Tuning a helical minibinder against a 4VR domain protein

The starting design is a helical minibinder of 63 residues that lays its first two helices against a largely helical patch of its target, a 4-vinyl reductase (4VR) domain-containing protein from Myxococcota. All structures and binding effects here are computed predictions, and none is measured.

Target sequence: MFKKSKSEANEPLVKGVAFRSVLTVAEEILGAEEFSRILMSMPIEERHMLQYTIVNTGWYPTSLYRYLLKVLHEESSEGGDELIRKIGAASIRRDVNGVYRMIFKVFSPETVFSVAGRMFTSYYSHGRLEIASGAGEATATYKGCFGFDRLMWIELAGCGEELILAAGGKKPRMDIIRGGDGPDCTMRLRWE

Starting design: MSEYSKKVDKLLKFLDKKKGEITSLESYEKLKFLIEEIMKSDKVSEEQKSKFRKILKKVKDSL

The two are predicted to dock like this:
């Protein structure tokens, strides 16, 4: 009678390293002065979480991650979707560095797709990524990514483009062709 | 010998020189993950896979 709801799903979470990466690359892109202004514009609770509480190995609410991207999107002088896409690309550029950058240069497309899928599950508590290749392009299908919003998908599009560049692809283009507002999204990947 | 196989040989030489830079378990696990993904390719020879495994063992043993 007083049975718990089967709809009690685990809260969607993002790994702390993703938060720390966004904070780091946002400061690099915007400069310390503008980045500090944006942080100081936040309510104390959110700012304290982002500056002091989040550690790389922890897991934190996706809602806080959405808030971070929203504030960056709304409060930056560059503004808009382009900044969020740049943050995604820069985060990957930092992660694929040193010895790992040289490894990525020998990846086949199949290897890039496999790595992308496993990276996704290491950063996000819900959802999965499946990639299907076609002639001169690929389709990335994300399903069940609870907590995701439009800005998170734009960030992932930037990540995907940078992964293709790291693997030696040229002029990558990753476009949302279906969904991209909620937990499901289909993106088309094209490169030379 | 394919262009991809030549790239893999260059990577193997690079890793053999730079493996001393991998000094933590976390860095080793990342290296291992990425190398195992390369080795799934049917374009990587068994000789090349053996060389990757030796590098991974040397890095692991030196931690």
């Amino acid at each position: 009678m007083f049975k718990k709801s089967k709809s009690e799903a685990n809260e969607p979470l993002v790994k702390g390293v993703a938060f720390r990466s966004v904070l780091t690359v946002a400061e690099e892109i915007l400069g310390a002065e503008e980045f500090s202004r944006i942080l100081m514009s936040m309510p104390i609770e959110e700012r304290h979480m982002l500056q002091y509480t989040i550690v790389n190995t922890g897991w934190y609410p996706t809602s806080l991650y959405r808030y971070l991207l929203k504030v960056l999107h709304e409060e930056s002088s560059e503004g808009g979707d382009e900044l969020i896409r740049k943050i995604g690309a820069a985060s990957i550029r930092r992660d694929v560095n040193g010895v790992y950058r040289m490894i990525f240069k020998v990846f086949s497309p199949e290897t890039v797709f496999s790595v992308a899928g496993r990276m996704f599950t290491s950063y996000y508590s819900h959802g999965r990524l499946e990639i299907a290749s076609g002639a001169g392009e690929a389709t990335a299908t994300y399903k069940g990514c609870f907590g995701f919003d439009r800005l998170m998908w734009i960030e992932l599009a930037g990540c995907g483009e940078e992964l293709i560049l790291a693997a030696g692809g040229k002029k990558p283009r990753m476009d949302i062709i279906r969904g991209g507002d909620g937990p499901d999204c289909t993106m088309r990947l094209r490169w030379e | 010998m394919s262009e991809y196989s030549k790239k893999v040989d260059k990577l193997l030489k690079f890793l053999d020189k730079k493996k001393g830079e991998i000094t933590s378990l976390e860095s080793y696990e990342k290296l291992k993950f990425l190398i195992e993904e390369i080795m799934k390719s049917d374009k990587v020879s068994e000789e090349q896979k053996s060389k990757f495994r030796k590098i991974l063992k040397k890095v692991k043993d030196s931690l």

Residue numbers above 63 belong to the target, and lower ones to the binder unless stated otherwise. From helix 1, Tyr4, Leu11, Phe14 and Leu15 cover a nonpolar strip formed by the target's Val99, Met102, Ile103 and Val106. From helix 2, Leu34 sits among Tyr100, Ile103, Phe104 and Phe107, while Lys30 and Glu37 form salt bridges with Asp95 and Arg118. Each mutant is built on the best design so far, which we call the template.

The first mutant has valine in place of Leu12, a helix 1 residue with no lasting target contact. Against the template, this swap likely wins on binding, and it is carried forward. Valine also stays clear of the target, so the contacts do not explain the gain.

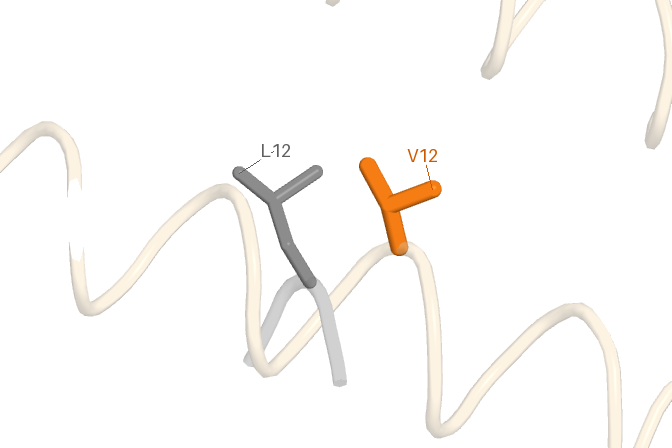
Valine in place of Leu12, with no target residue near enough to draw; close-ups show old side chains in gray, new ones in orange and target residues in blue. Only one of the repeated predictions is pictured each time, with dashes for its possible hydrogen bonds; the description keeps to bonds found in a majority of the models.

Next come arginine in place of Lys18, which grazes Val99, and serine in place of Leu34, which nestles among Tyr100, Ile103, Phe104, Phe107 and Val115. With these swaps, the binder likely ranks far below the template. Arginine grazes Val99 as before, but serine only just reaches Ile103 and Phe107. A small polar group probably leaves this hydrophobic site underfilled, although the swaps are not tested separately.

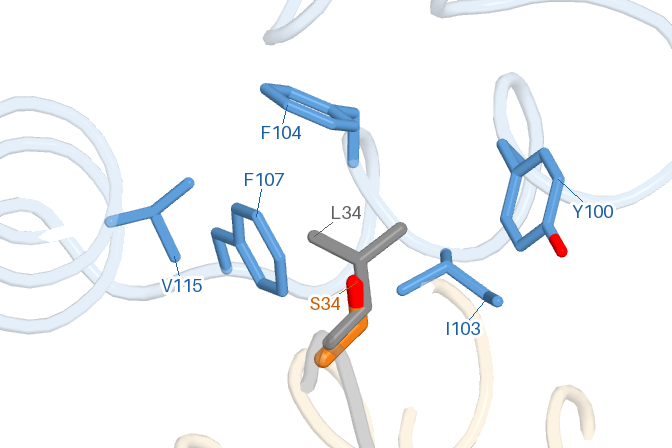
Serine in place of Leu34, with the target's Tyr100, Ile103, Phe104, Phe107 and Val115.

Now take tyrosine in place of Phe14, glycine in place of Ser27 and phenylalanine in place of Leu31. Phe14 rests on Val99 and Met102, Ser27 hydrogen-bonds to Tyr100 through its backbone, and Leu31 brushes Tyr100 and Ile103. The predicted grip of this mutant on the target tightens, and it becomes the template. Tyr14 keeps Met102, Gly27 keeps the backbone bond, and Phe31 settles against Val99 and Ile103. Fuller packing by that larger side chain is a plausible reason, but the credit belongs to the set.

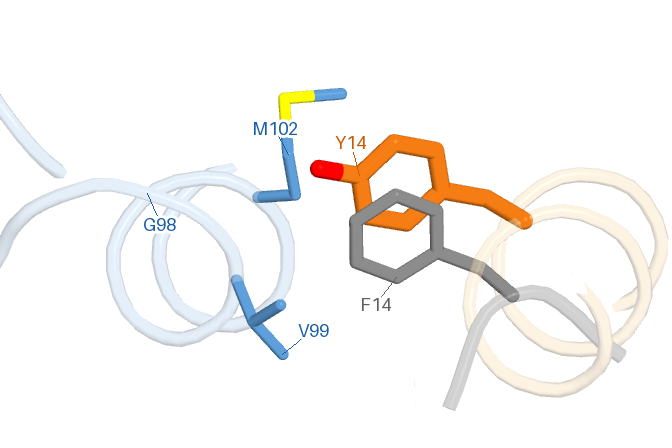
Tyrosine in place of Phe14, with the target's Gly98, Val99 and Met102.

Another mutant puts serine in place of Tyr14, phenylalanine in place of Gly27 and threonine in place of Glu37. Tyr14 touches Met102 and Gly27 bonds to Tyr100, while Glu37 hydrogen-bonds to Ser114, leans on Val115 and pairs with Arg118. If these swaps are made, binding is likely to be far poorer. Ser14 still meets Met102, Phe27 lies against Tyr100 without the backbone bond, and Thr37 touches Phe107. The lost hydrogen bonds and salt bridge may together explain the drop.

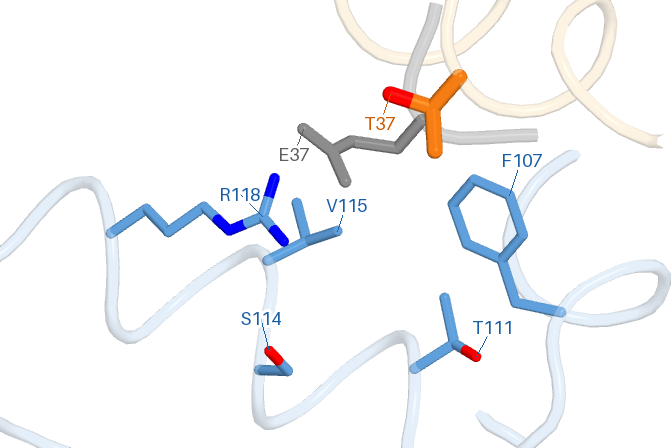
Threonine in place of Glu37, with the target's Phe107, Ser114, Val115 and Arg118.

Consider histidine in place of Tyr14, beside Met102, together with tyrosine in place of Glu37, the partner of Ser114 and Arg118. Against the template, this pair likely loses on binding. Histidine hardly reaches Met102, and Tyr37 spreads over Thr111, Ser114 and Val115. A neutral ring cannot form the salt bridge, which may matter alongside the thinner contact at position 14.

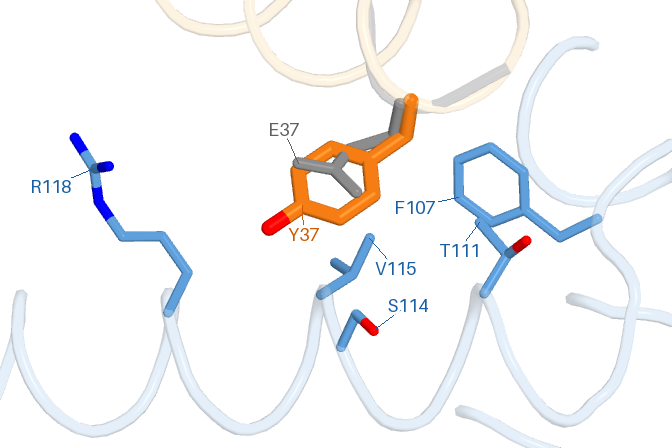
Tyrosine in place of Glu37, with the target's Thr111, Ser114, Val115 and Arg118.

Glutamine in place of Lys40 changes a helix 2 residue whose positive charge lies near that of Arg118. With this swap, the binder likely ranks alongside the template, which is retained. Glutamine makes only glancing contact with Arg118. The repulsion it removes presumably costs little.

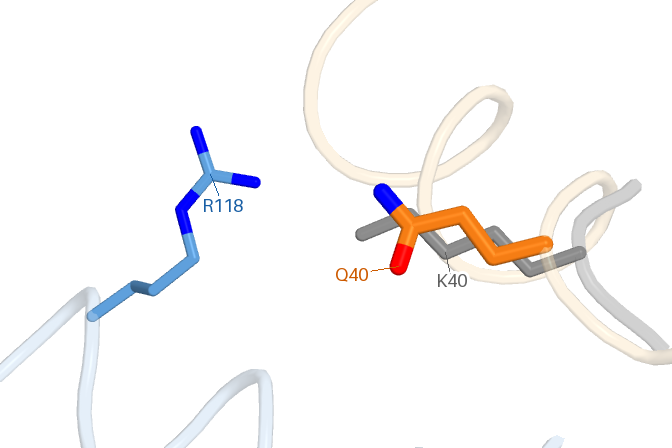
Glutamine in place of Lys40, with the target's Arg118.

Also on helix 2, take phenylalanine in place of Lys30 and methionine in place of Phe33. Lys30 touches Tyr100 and holds Asp95 by a salt bridge and a hydrogen bond to its backbone, while Phe33 covers Val115 and Arg118. The modelled grip of this mutant tightens, and both swaps enter the template. Phe30 fits among Tyr100, Phe104, Val115, Ala116 and Met119, and Met33 lies along Arg118 and Met119. Elsewhere, the Glu21 backbone bonds to Asn97, Ile22 meets Val99, and Glu26 pairs with the target's Lys15. Burying a ring may more than repay the lost polar bonds, though methionine could share the credit.

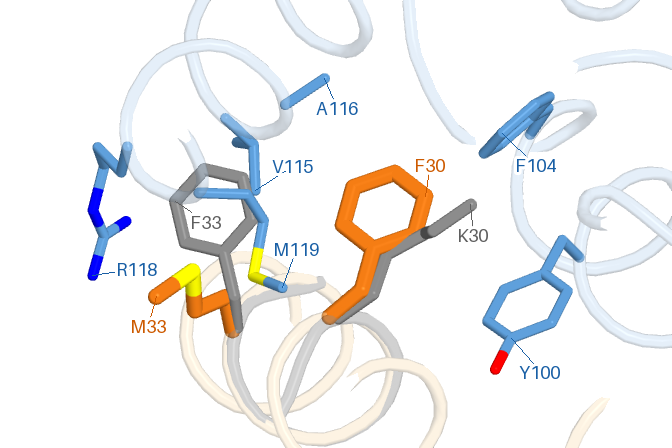
Phenylalanine in place of Lys30 and methionine in place of Phe33, with the old binder overlaid on the new pose beside the target's Tyr100, Phe104, Val115, Arg118 and Met119.

Phenylalanine in place of Leu34 enlarges the side chain lodged against Ile103, Phe104, Phe107 and Val115. If this swap is made, binding is likely to be much poorer. The ring reaches Val112 and Met119 but leaves Phe107, the binder shifts, and Glu21 lets go of Asn97 and Val99. Taken with the serine mutant, this suggests a site sized for leucine.

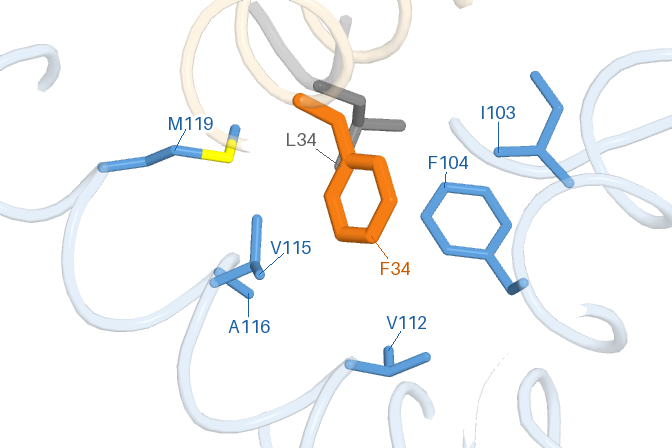
Phenylalanine in place of Leu34, with the old binder overlaid on the new pose beside the target's Ile103, Phe104, Val112, Val115 and Met119.

The next mutant has tryptophan in place of Lys7, which skims Lys105 and Val106, and valine in place of Phe30, which fills the pocket between Tyr100 and Met119. Against the template, it likely loses heavily on binding. Trp7 rests on Val106, while Val30 keeps Tyr100 and Met119 but misses Phe104, Val115 and Ala116. Valine is nonpolar but probably too short, though tryptophan may also contribute.

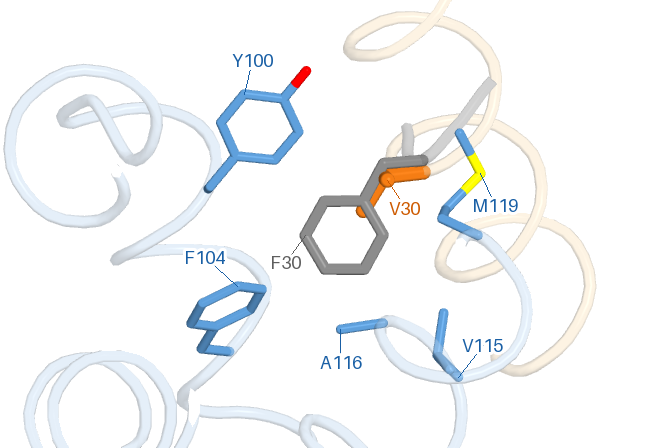
Valine in place of Phe30, with the target's Tyr100, Phe104, Val115, Ala116 and Met119.

On helix 1, methionine in place of Leu11 alters a residue touching Met102, Ile103 and Val106. With this swap, the binder likely ranks below the template. Methionine keeps Ile103 and Val106 but loses Met102. Branched leucine seems to fit this strip better than a flexible, unbranched chain.

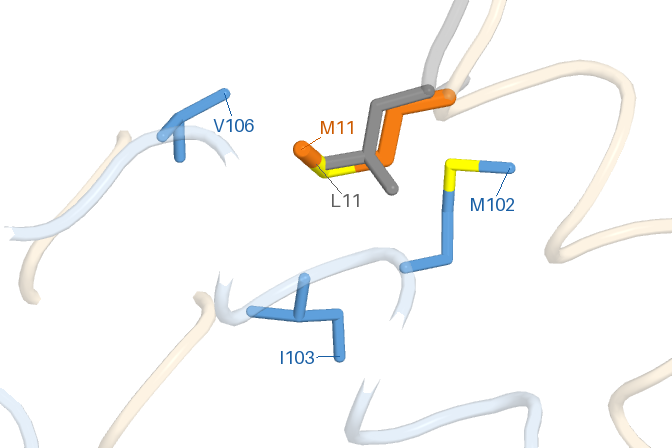
Methionine in place of Leu11, with the target's Met102, Ile103 and Val106.

Now put arginine in place of the pocket residue Phe30, and lysine in place of Glu47, which sits on helix 3 without steady target contact. The predicted grip of this mutant loosens. Arg30 touches Tyr100 and hydrogen-bonds to the Asp95 backbone, much as the original lysine does, and Lys47 stays off the target. Vacating the hydrophobic pocket is the likelier cause.

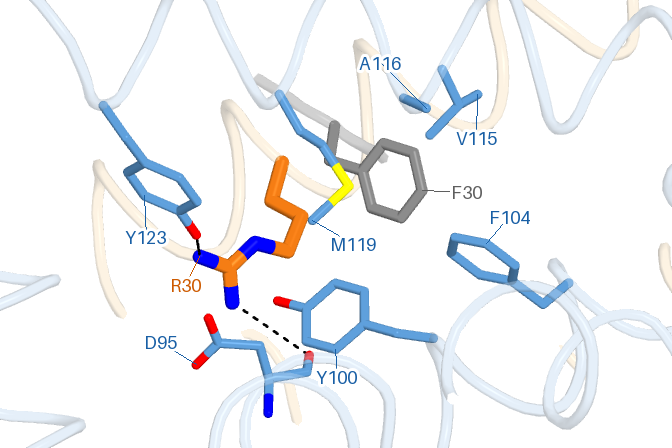
Arginine in place of Phe30, with the target's Asp95, Tyr100, Phe104 and Met119.

A related mutant combines arginine in place of Phe30 with phenylalanine in place of Tyr14 and lysine in place of Glu29. In the template, Phe30 occupies its pocket, Tyr14 covers Val99 and Met102 and bonds to the Gly98 backbone, and Glu29 touches Met119 and bonds to Ser122. If these swaps are made, binding is likely to be far poorer. Arg30 meets Tyr100 and bonds to Tyr123, Phe14 keeps only Met102, and Lys29 loses hold of the target. Losing the Glu29 contacts may add to the cost of the emptied pocket.

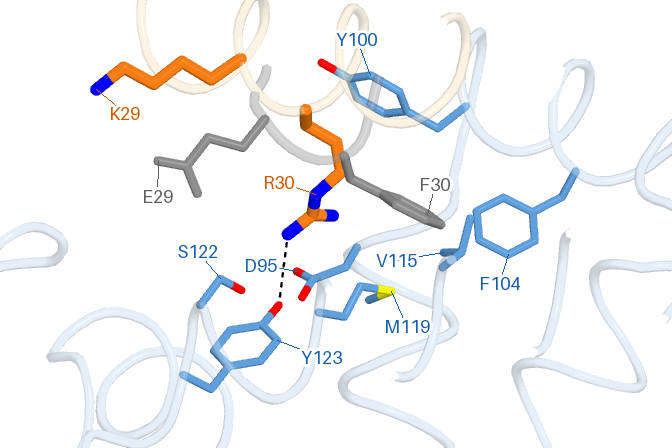
Arginine in place of Phe30 and lysine in place of Glu29, with the target's Tyr100, Met119, Ser122 and Tyr123.

Glutamine in place of Leu15 changes a helix 1 residue resting on Ile103. Against the template, this swap likely loses on binding by a wide margin. Glutamine still touches Ile103 and adds a hydrogen bond to the Val99 backbone, while Tyr14 slips off Val99. The new bond probably cannot repay the cost of stripping water from an amide in nonpolar surroundings.

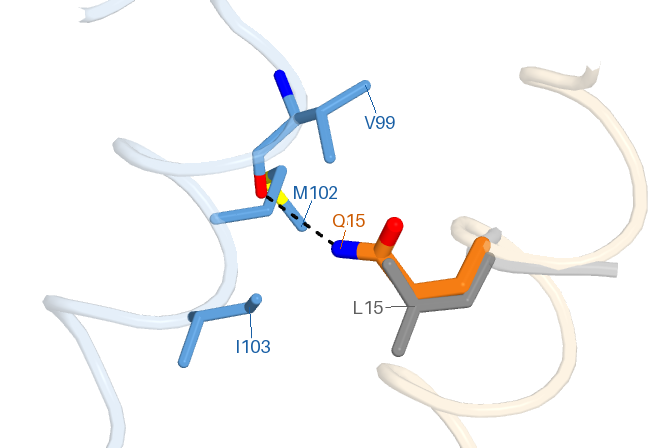
Glutamine in place of Leu15, with the target's Val99, Met102 and Ile103.

Take tryptophan in place of both Leu11 and Phe31, with phenylalanine in place of Glu26. Leu11 and Phe31 lie on the nonpolar strip around Ile103, and Glu26 pairs with the target's Lys15 while touching its Val17, Met119 and Tyr123. With these swaps, the binder likely ranks far below the template. Trp11 loses Ile103, Trp31 trades Val99 for Tyr100, and Phe26 gives up the salt bridge and reaches Ile92 and Asp95. Glu29 also leaves Met119 and Ser122. Excess bulk and the lost charge pair are both plausible causes.

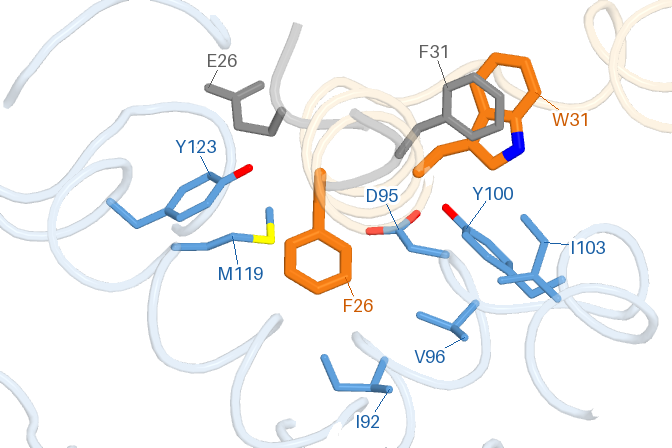
Phenylalanine in place of Glu26 and tryptophan in place of Phe31, with the target's Ile92, Asp95, Tyr100, Ile103, Met119 and Tyr123.

Phenylalanine in place of Tyr14, this time alone, removes the hydroxyl that bonds to the Gly98 backbone. The computed grip neither tightens nor loosens appreciably, and the template keeps tyrosine. The ring still covers Val99 and Met102, so the hydrogen bond appears dispensable. This suggests that the earlier mutants exchanging these two rings owe their outcomes mostly to their other swaps.

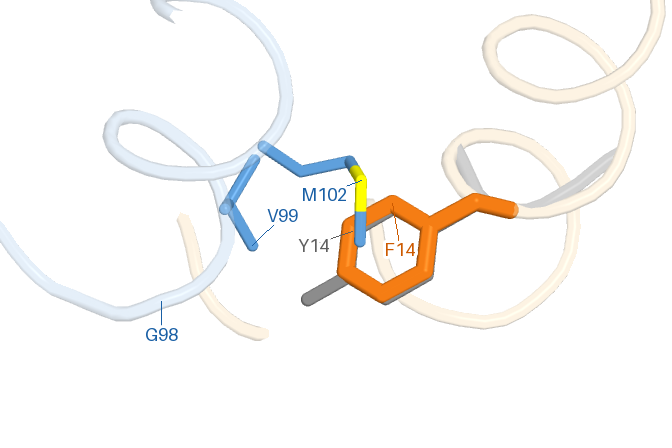
Phenylalanine in place of Tyr14, with the target's Gly98, Val99 and Met102.

Tryptophan in place of Met33 replaces the chain that runs along Arg118 and Met119. If this swap is made, binding is likely to be much poorer. Tryptophan touches Val115 and Arg118 but misses Met119, and farther away Leu15 loses Ile103 and Glu21 its bond to Asn97. The rigid ring may disturb how both helices sit.

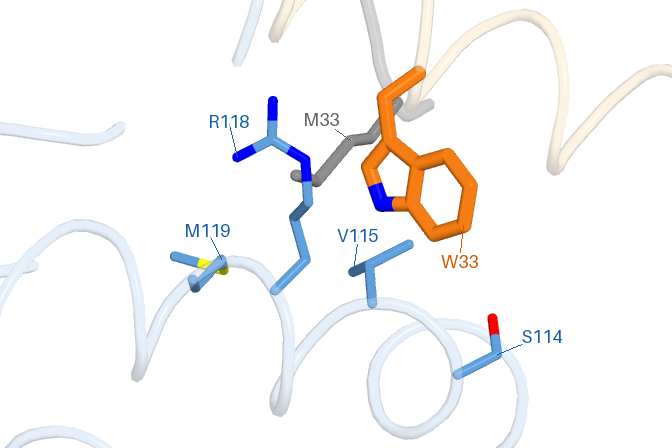
Tryptophan in place of Met33, with the target's Ser114, Val115, Arg118 and Met119.

Consider aspartate in place of Glu26, serine in place of Gly27 and phenylalanine in place of Met33. Glu26 reaches the target's Lys15, Val17, Met119 and Tyr123, Gly27 bonds to Tyr100, and Met33 lines Arg118 and Met119. Against the template, this set likely loses heavily on binding. Asp26 makes no steady contact, Ser27 keeps the backbone bond, Phe33 trades Met119 for Val115, and Glu29 parts from Met119 and Ser122. Aspartate is probably too short, and the ring may share tryptophan's drawback, but neither effect is isolated.

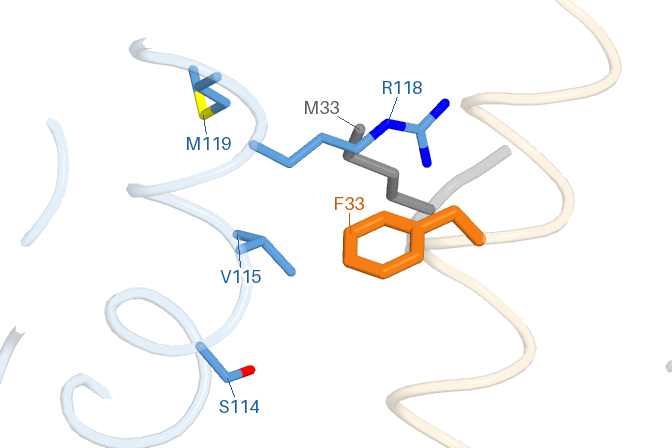
Phenylalanine in place of Met33, with the target's Ser114, Val115, Arg118 and Met119.

The best design overall is the template carrying Val12, Tyr14, Gly27, Phe30, Phe31 and Met33. It is predicted to bind far better than the starting design, and its interface is modelled with confidence.

Final design: MSEYSKKVDKLVKYLDKKKGEITSLEGYEFFKMLIEEIMKSDKVSEEQKSKFRKILKKVKDSL

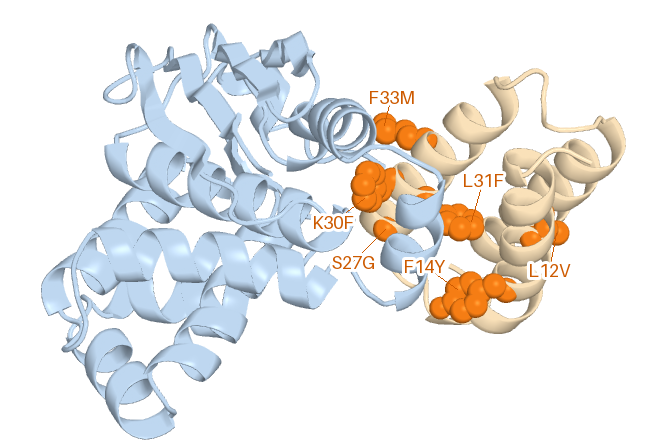
The whole final complex, with the target in pale blue, the binder in pale orange and the side chains that differ from the start as orange spheres.

For this target, the predictions favor a closely fitted hydrophobic core. On binder helix 2, that means phenylalanine at 30 for the pocket between Tyr100 and Met119, paired with flexible methionine at 33, and leucine at 34. Along the target's strip from Val99 to Val106, they favor leucines at 11 and 15 and either tyrosine or phenylalanine at 14. Phe31 and Gly27 have support only as part of a set, and the benefit of Val12 remains unexplained.

Around that core, the favored design keeps glutamates at 26, 29 and 37, facing the target's Lys15, Ser122 and Arg118, although the evidence for each comes from combined swaps. The predictions argue against a small or charged residue at 30, rings at 33 once Phe30 is present, a much smaller or larger residue at 34, methionine at 11, and a polar amide at 15, even when it gains a hydrogen bond.